The target was a high potential iron-sulfur proteins family profile domain-containing protein from Myxococcia.

Target sequence: MLRRVGGGFALLVLAPVAAAVEGCGKKELSCTSTTGLTPADVQTRTALQYVDHATDPAKPCRACRLFRSAGEAACGGCEVVKGPINPAGGCSAWAART

Starting antibody Fv, with heavy chain (HC) and light chain (LC) each numbered sequentially: VH: EVKLHQSGAELVNPGASVKISCKAPGYFSDFRLTEWVKQRPGHGLEWIGEIDIGDGETNYNEKFKDKATFTADTSSNTAYMQLSSLTSDDSAVYYCAKIVFQYWGQGTTVTVSS VL: DIELTQSPSSMYASLGERVTITCKASQDIDFGLNWFQQKPGKSPKTLIYHSNLLNDGVPSRFSGSGSGQDYSLIISSLEFEDMGIYYCLQVRVLPLTFGGGTKLELK

All structures and outcomes here were predicted by computation and judged at the binding interface, not measured.

The first variant, HC L33Y, was strongly disfavored by the calculation. In CDR-H1, HC Leu33 had rested against target Glu79 and made a backbone hydrogen bond to it. With tyrosine, the complex could not be modelled reliably, so the site may lack room for a long, rigid ring. The starting design remained the running best.

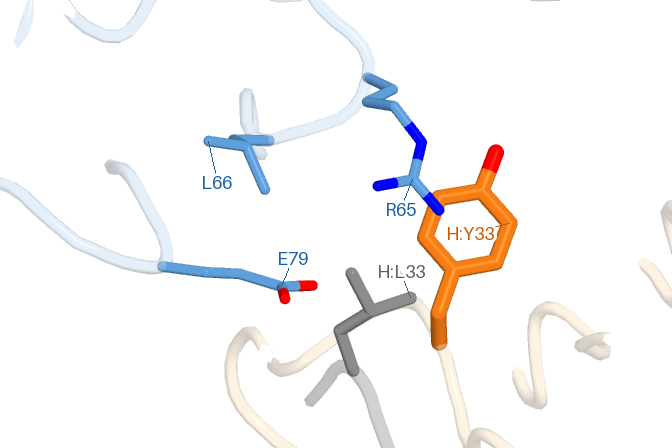
HC L33Y near target Arg65, Leu66 and Glu79, with the old side chain gray, the new one orange and target residues blue. Only one of the repeated predictions is pictured each time, with dashes for its possible hydrogen bonds; the text goes by what most predictions agree on, which may be fewer bonds.

HC E35H + LC Y49Q was disfavored. HC Glu35 had grazed target Arg65, and framework residue LC Tyr49 had grazed target Thr44. Neither replacement held a contact, and HC Glu50 stopped leaning on Arg65. Removing an acid near that arginine could have been costly, but so could losing the tyrosine ring.

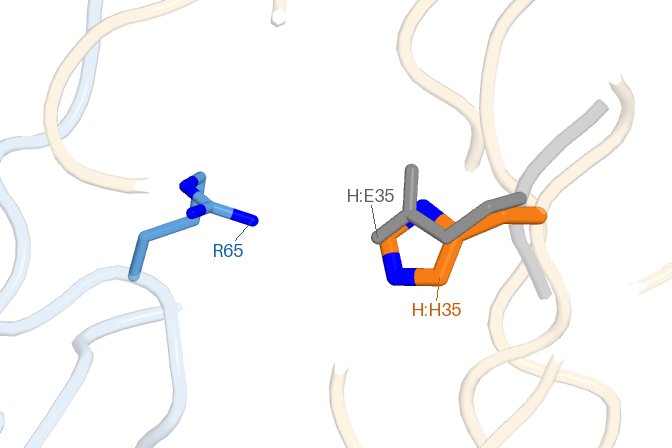
HC E35H near target Arg65.

HC Y27F + HC D30N left the calculation essentially unchanged and was not kept. Neither ring at HC position 27 engaged the target consistently. HC Asn30 preserved the hydrogen bond from Asp30 to target Arg68, as expected for a backbone interaction that needs no side-chain charge.

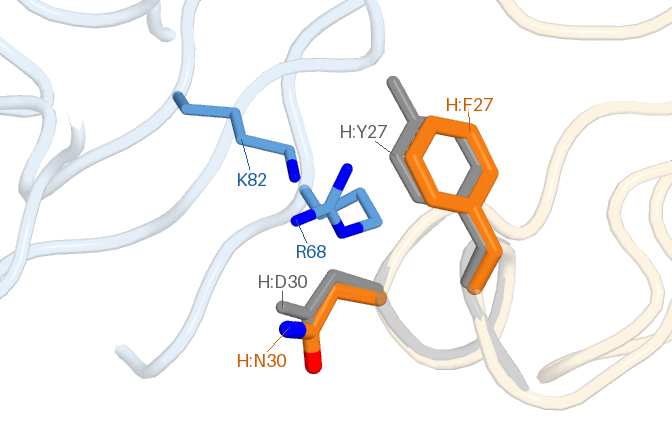
HC D30N and HC Y27F with target Arg68 and Lys82.

HC I99V also made no real difference and was set aside. In CDR-H3, isoleucine had brushed target Glu79 and Val80, while the shorter valine brushed only Glu79. The missing methyl group apparently contributed little.

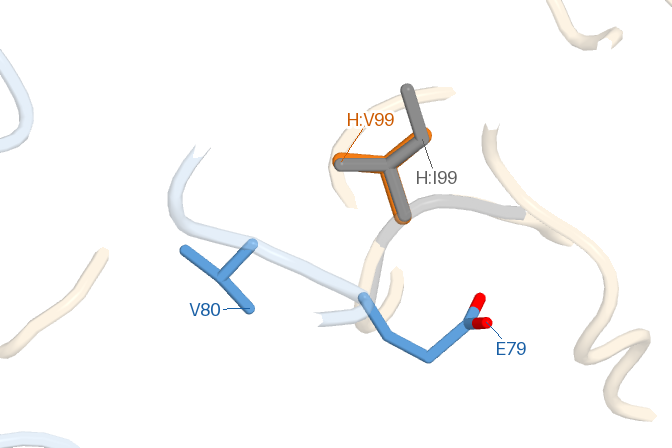
HC I99V beside target Glu79 and Val80.

HC F31E + LC L94F came out about level with the running best and was not adopted. HC Phe31 had lain against target Glu79 and Lys82, and glutamate traded that packing for a salt bridge to Lys82. LC Phe94 kept the leucine's contact with target Arg65 and also reached Thr98, while HC Glu50 lost its packing against Arg65. The replacements may have been individually neutral or may have offset each other.

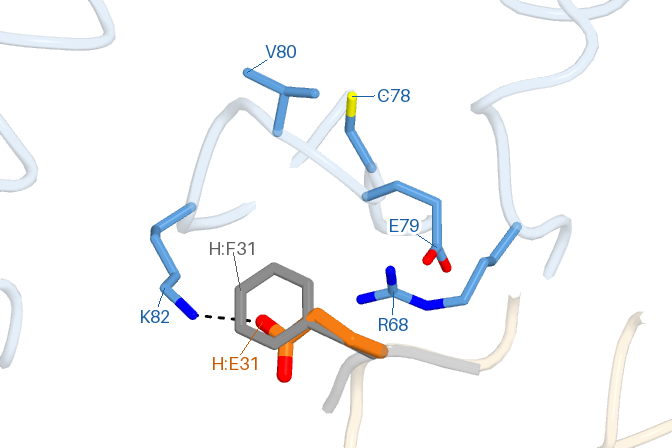
HC F31E with target Arg68, Glu79, Val80 and Lys82.

LC R92K was favored by the calculation and became the running best. This CDR-L3 arginine had hydrogen-bonded to the backbone of target Ser92 and Trp94. Lysine kept the Trp94 bond and settled against Ala95, and LC His50 gained contact with target Ala93. A slimmer cation may fit this loop better than a broad guanidinium group, while still donating hydrogen bonds to backbone carbonyls.

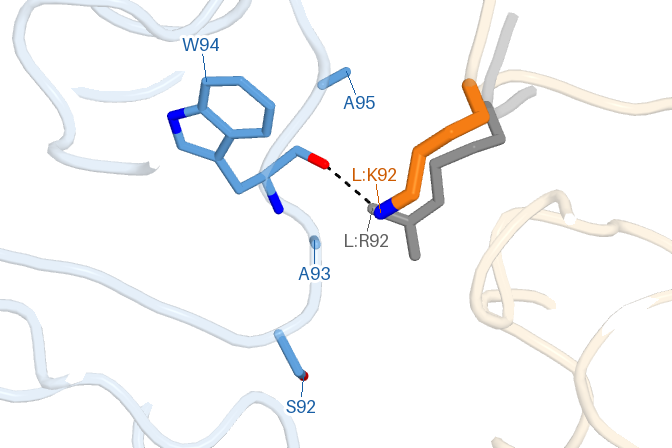
LC R92K along target Ser92, Ala93, Trp94 and Ala95.

The calculation disfavored LC L53P + LC V91F. In CDR-L2, LC Leu53 had covered Ala47 and Leu48 on a target helix, and proline gave up both. LC Phe91 retained the valine's backbone hydrogen bond to target Arg65 and added contact with Ala93. LC Tyr49 also came against target Leu48 and Val80, and LC His50 bonded to the target Ser92 backbone. These gains perhaps failed to offset the lost leucine, though crowding by the new ring was also possible.

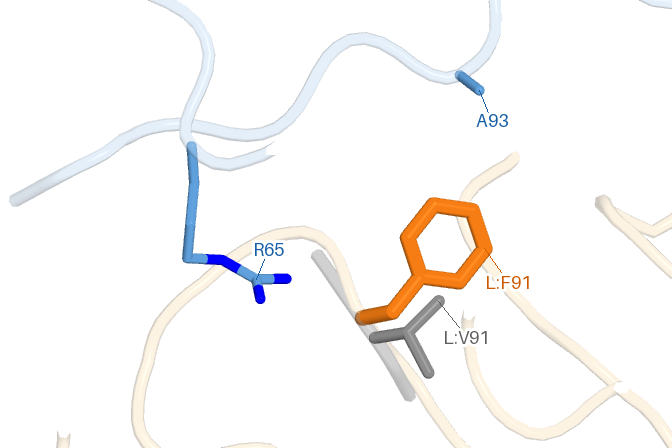
LC V91F near target Arg65 and Ala93.

HC F31Y + LC K92R was disfavored as well. HC Tyr31 stayed against target Glu79 and Lys82 and added a hydrogen bond to Lys82, but lost a contact that phenylalanine made with Val80 in the running best. A salt bridge from HC Asp30 to Lys82 also disappeared. LC Arg92 bonded to the target Ser92 and Trp94 backbone but left Ala95. Since this undid the earlier gain, the tyrosine could not be assigned the blame.

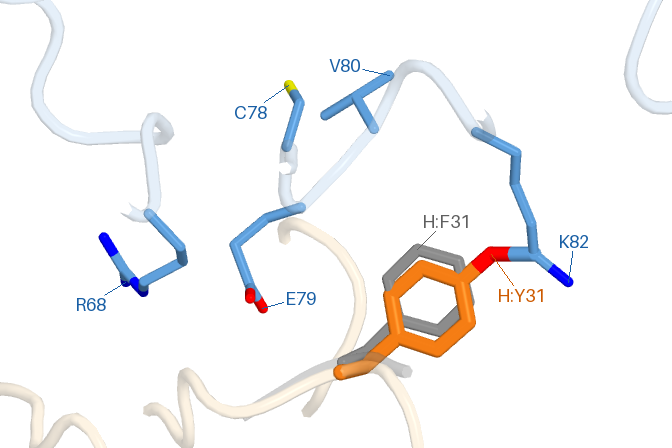
HC F31Y with target Arg68, Glu79, Val80 and Lys82.

HC I99G + LC F31G was favored, and both replacements entered the running best. HC Ile99 had pressed against target Val80, whereas glycine only skimmed Glu79, and HC Phe31 lost its Val80 contact too. LC position 31, in CDR-L1, had no lasting contact with either residue in place. The contacts did not explain the gain. Removing bulk or freeing the backbone may have let the loops settle better.

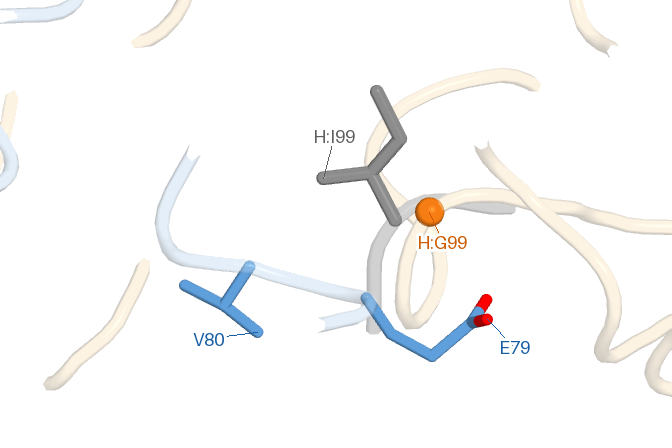
HC I99G beside target Glu79 and Val80.

HC G99Y + LC L94D was heavily disfavored. HC Tyr99 lay against target Glu79 and Val80 and hydrogen-bonded to the Val80 backbone. LC Asp94 abandoned the leucine's contact with target Arg65 for packing and a hydrogen bond at Thr98, and HC Glu50 no longer nestled against Arg65. Despite its charge, the aspartate formed no salt bridge with that arginine. Either bulk in CDR-H3 or poorer cover for Arg65 could have outweighed the new bonds.

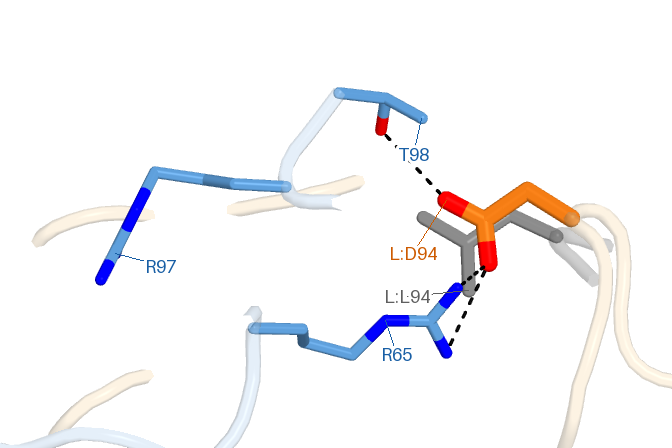
LC L94D with target Arg65, Arg97 and Thr98.

HC R32G + LC L94P was disfavored by a wide margin. HC Arg32 had lain against target Arg68, despite their like charges, and made a backbone hydrogen bond to Glu79. Glycine hardly reached either. LC Pro94 moved from target Arg65 to Arg97 and Thr98. New contacts linked HC Asn59 to the target Arg97 backbone, LC Lys92 to the Ala96 backbone and LC Tyr49 to Val80, but evidently did not compensate.

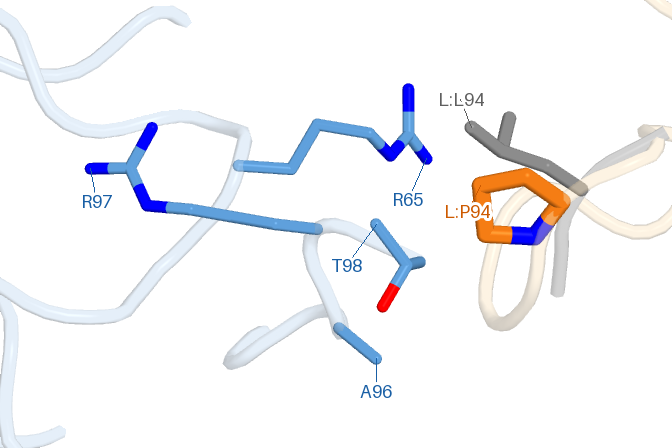
LC L94P with target Arg65, Ala96, Arg97 and Thr98.

The calculation favored LC H50Q + LC N52S, which became the running best. LC His50 had sat against target Leu48, Ser92 and Ala93, and glutamine kept Leu48 and Ala93. Neither asparagine nor serine at LC position 52 held a target contact. LC Lys92 regained contact with target Ala95, while LC Leu53 slipped off Ala47. A flexible amide may suit this patch better than a ring, although an indirect effect of the serine could not be excluded.

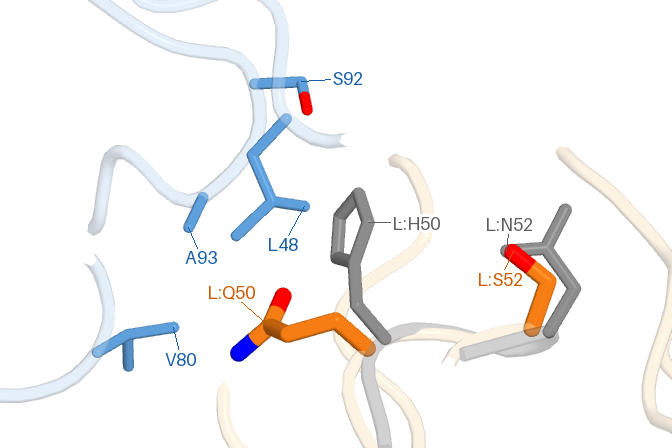
LC H50Q and LC N52S with target Leu48, Val80, Ser92 and Ala93.

The reversion HC G99I was disfavored. Isoleucine made only glancing contact with target Glu79 and Val80, where glycine had skimmed Glu79, and LC Leu53 recovered target Ala47. This isolated a preference for glycine that the contacts did not account for. Because valine had behaved like isoleucine, the benefit may require removing the branched side chain or gaining glycine's backbone freedom.

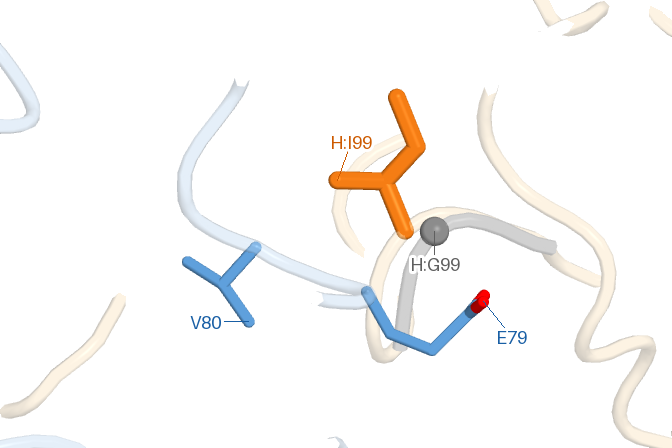
HC G99I beside target Glu79 and Val80.

LC K92R on its own was disfavored by the calculation. Both residues hydrogen-bonded to the target Ser92 and Trp94 backbone in this background, but arginine lay against Ala93 and Trp94 instead of Ala95. With the bonding partners unchanged, lysine's advantage seemed to lie in shape and placement. This reversion could also have accounted for the earlier loss alongside HC F31Y.

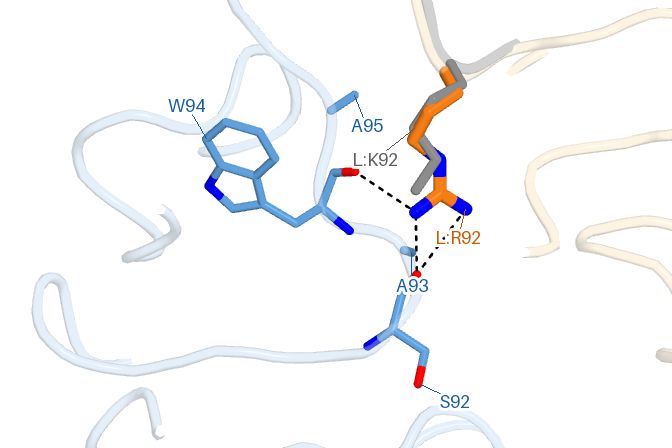
LC K92R along target Ser92, Ala93, Trp94 and Ala95.

HC E35N + LC L94M was strongly disfavored. HC Asn35 lost the glutamate's faint contact with target Arg65, while LC Met94 kept the leucine's Arg65 contact and extended to Thr98. Hydrogen bonds from LC Tyr49 to target Thr44 and from LC Lys92 to the target Ser92 backbone were lost. Both variants lacking HC Glu35 had now fallen behind, suggesting a role for its charge, though it was never replaced alone.

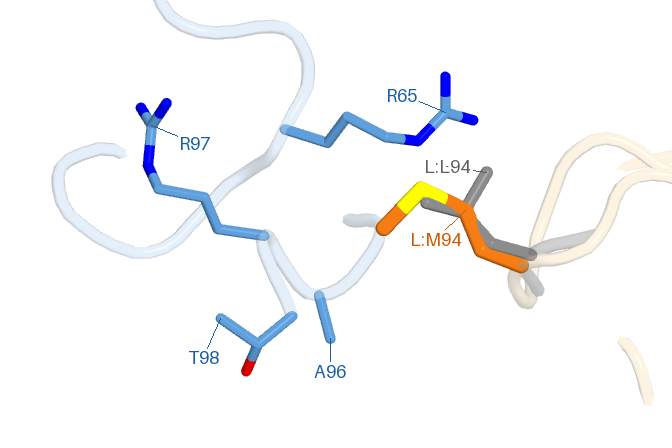
LC L94M with target Arg65, Ala96, Arg97 and Thr98.

The calculation sharply disfavored HC R32G + HC E50V. Glycine again gave up the packing against target Arg68 and the backbone bond to Glu79. In CDR-H2, HC Glu50 had formed a salt bridge with target Arg65, which the short, uncharged valine scarcely reached. Either loss could have been damaging, and the pair did not separate them.

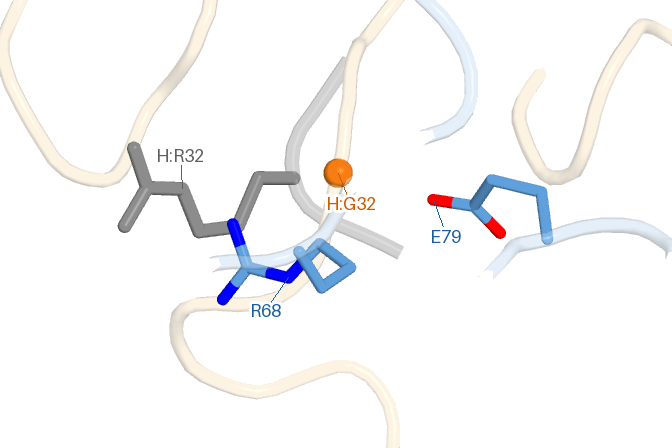
HC R32G near target Arg68 and Glu79, with the old binder laid onto the new pose.

The best design overall carried HC I99G with LC F31G + H50Q + N52S + R92K. It was strongly favored over the start, and its interface was predicted with confidence.

Final sequences: VH: EVKLHQSGAELVNPGASVKISCKAPGYFSDFRLTEWVKQRPGHGLEWIGEIDIGDGETNYNEKFKDKATFTADTSSNTAYMQLSSLTSDDSAVYYCAKGVFQYWGQGTTVTVSS VL: DIELTQSPSSMYASLGERVTITCKASQDIDGGLNWFQQKPGKSPKTLIYQSSLLNDGVPSRFSGSGSGQDYSLIISSLEFEDMGIYYCLQVKVLPLTFGGGTKLELK

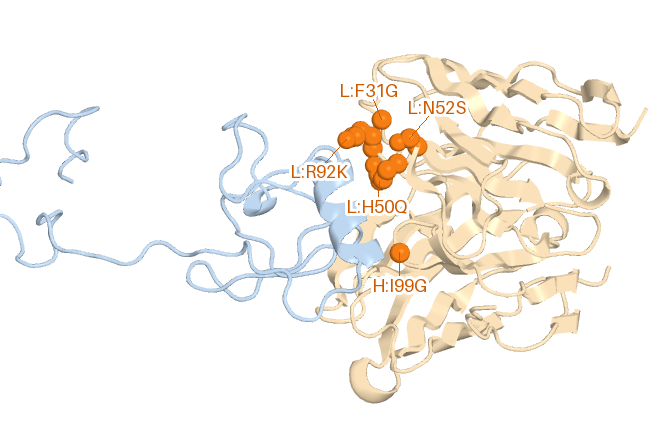
The whole final complex, with the target pale blue, the binder pale orange and side chains that differ from the start as orange spheres.

Against this target, the predictions favored a binder that surrounded target Arg65 with an acid at HC Glu50, a hydrophobic side chain at LC Leu94 and a backbone bond from LC Val91, with HC Glu35 nearby. HC residues 30 to 33 held target Arg68, Glu79 and Lys82 through backbone bonds and packing, with leucine clearly preferred to tyrosine at HC position 33. Hydrophobic HC Val100 covered target Leu66 and Val80, while LC Tyr49, Gln50 and Leu53 met the helix bearing Thr44 and Leu48.

The clearest individual gains were lysine over arginine at LC position 92, facing the target loop from Ser92 to Ala95, and glycine over isoleucine at HC position 99. The predictions argued against added bulk at HC position 33 and, from paired replacements only, against removing the acids near target Arg65, stripping HC Arg32 or losing the leucine contacts at LC positions 53 and 94. Extra contacts were an unreliable guide, since several variants gained them and were still disfavored.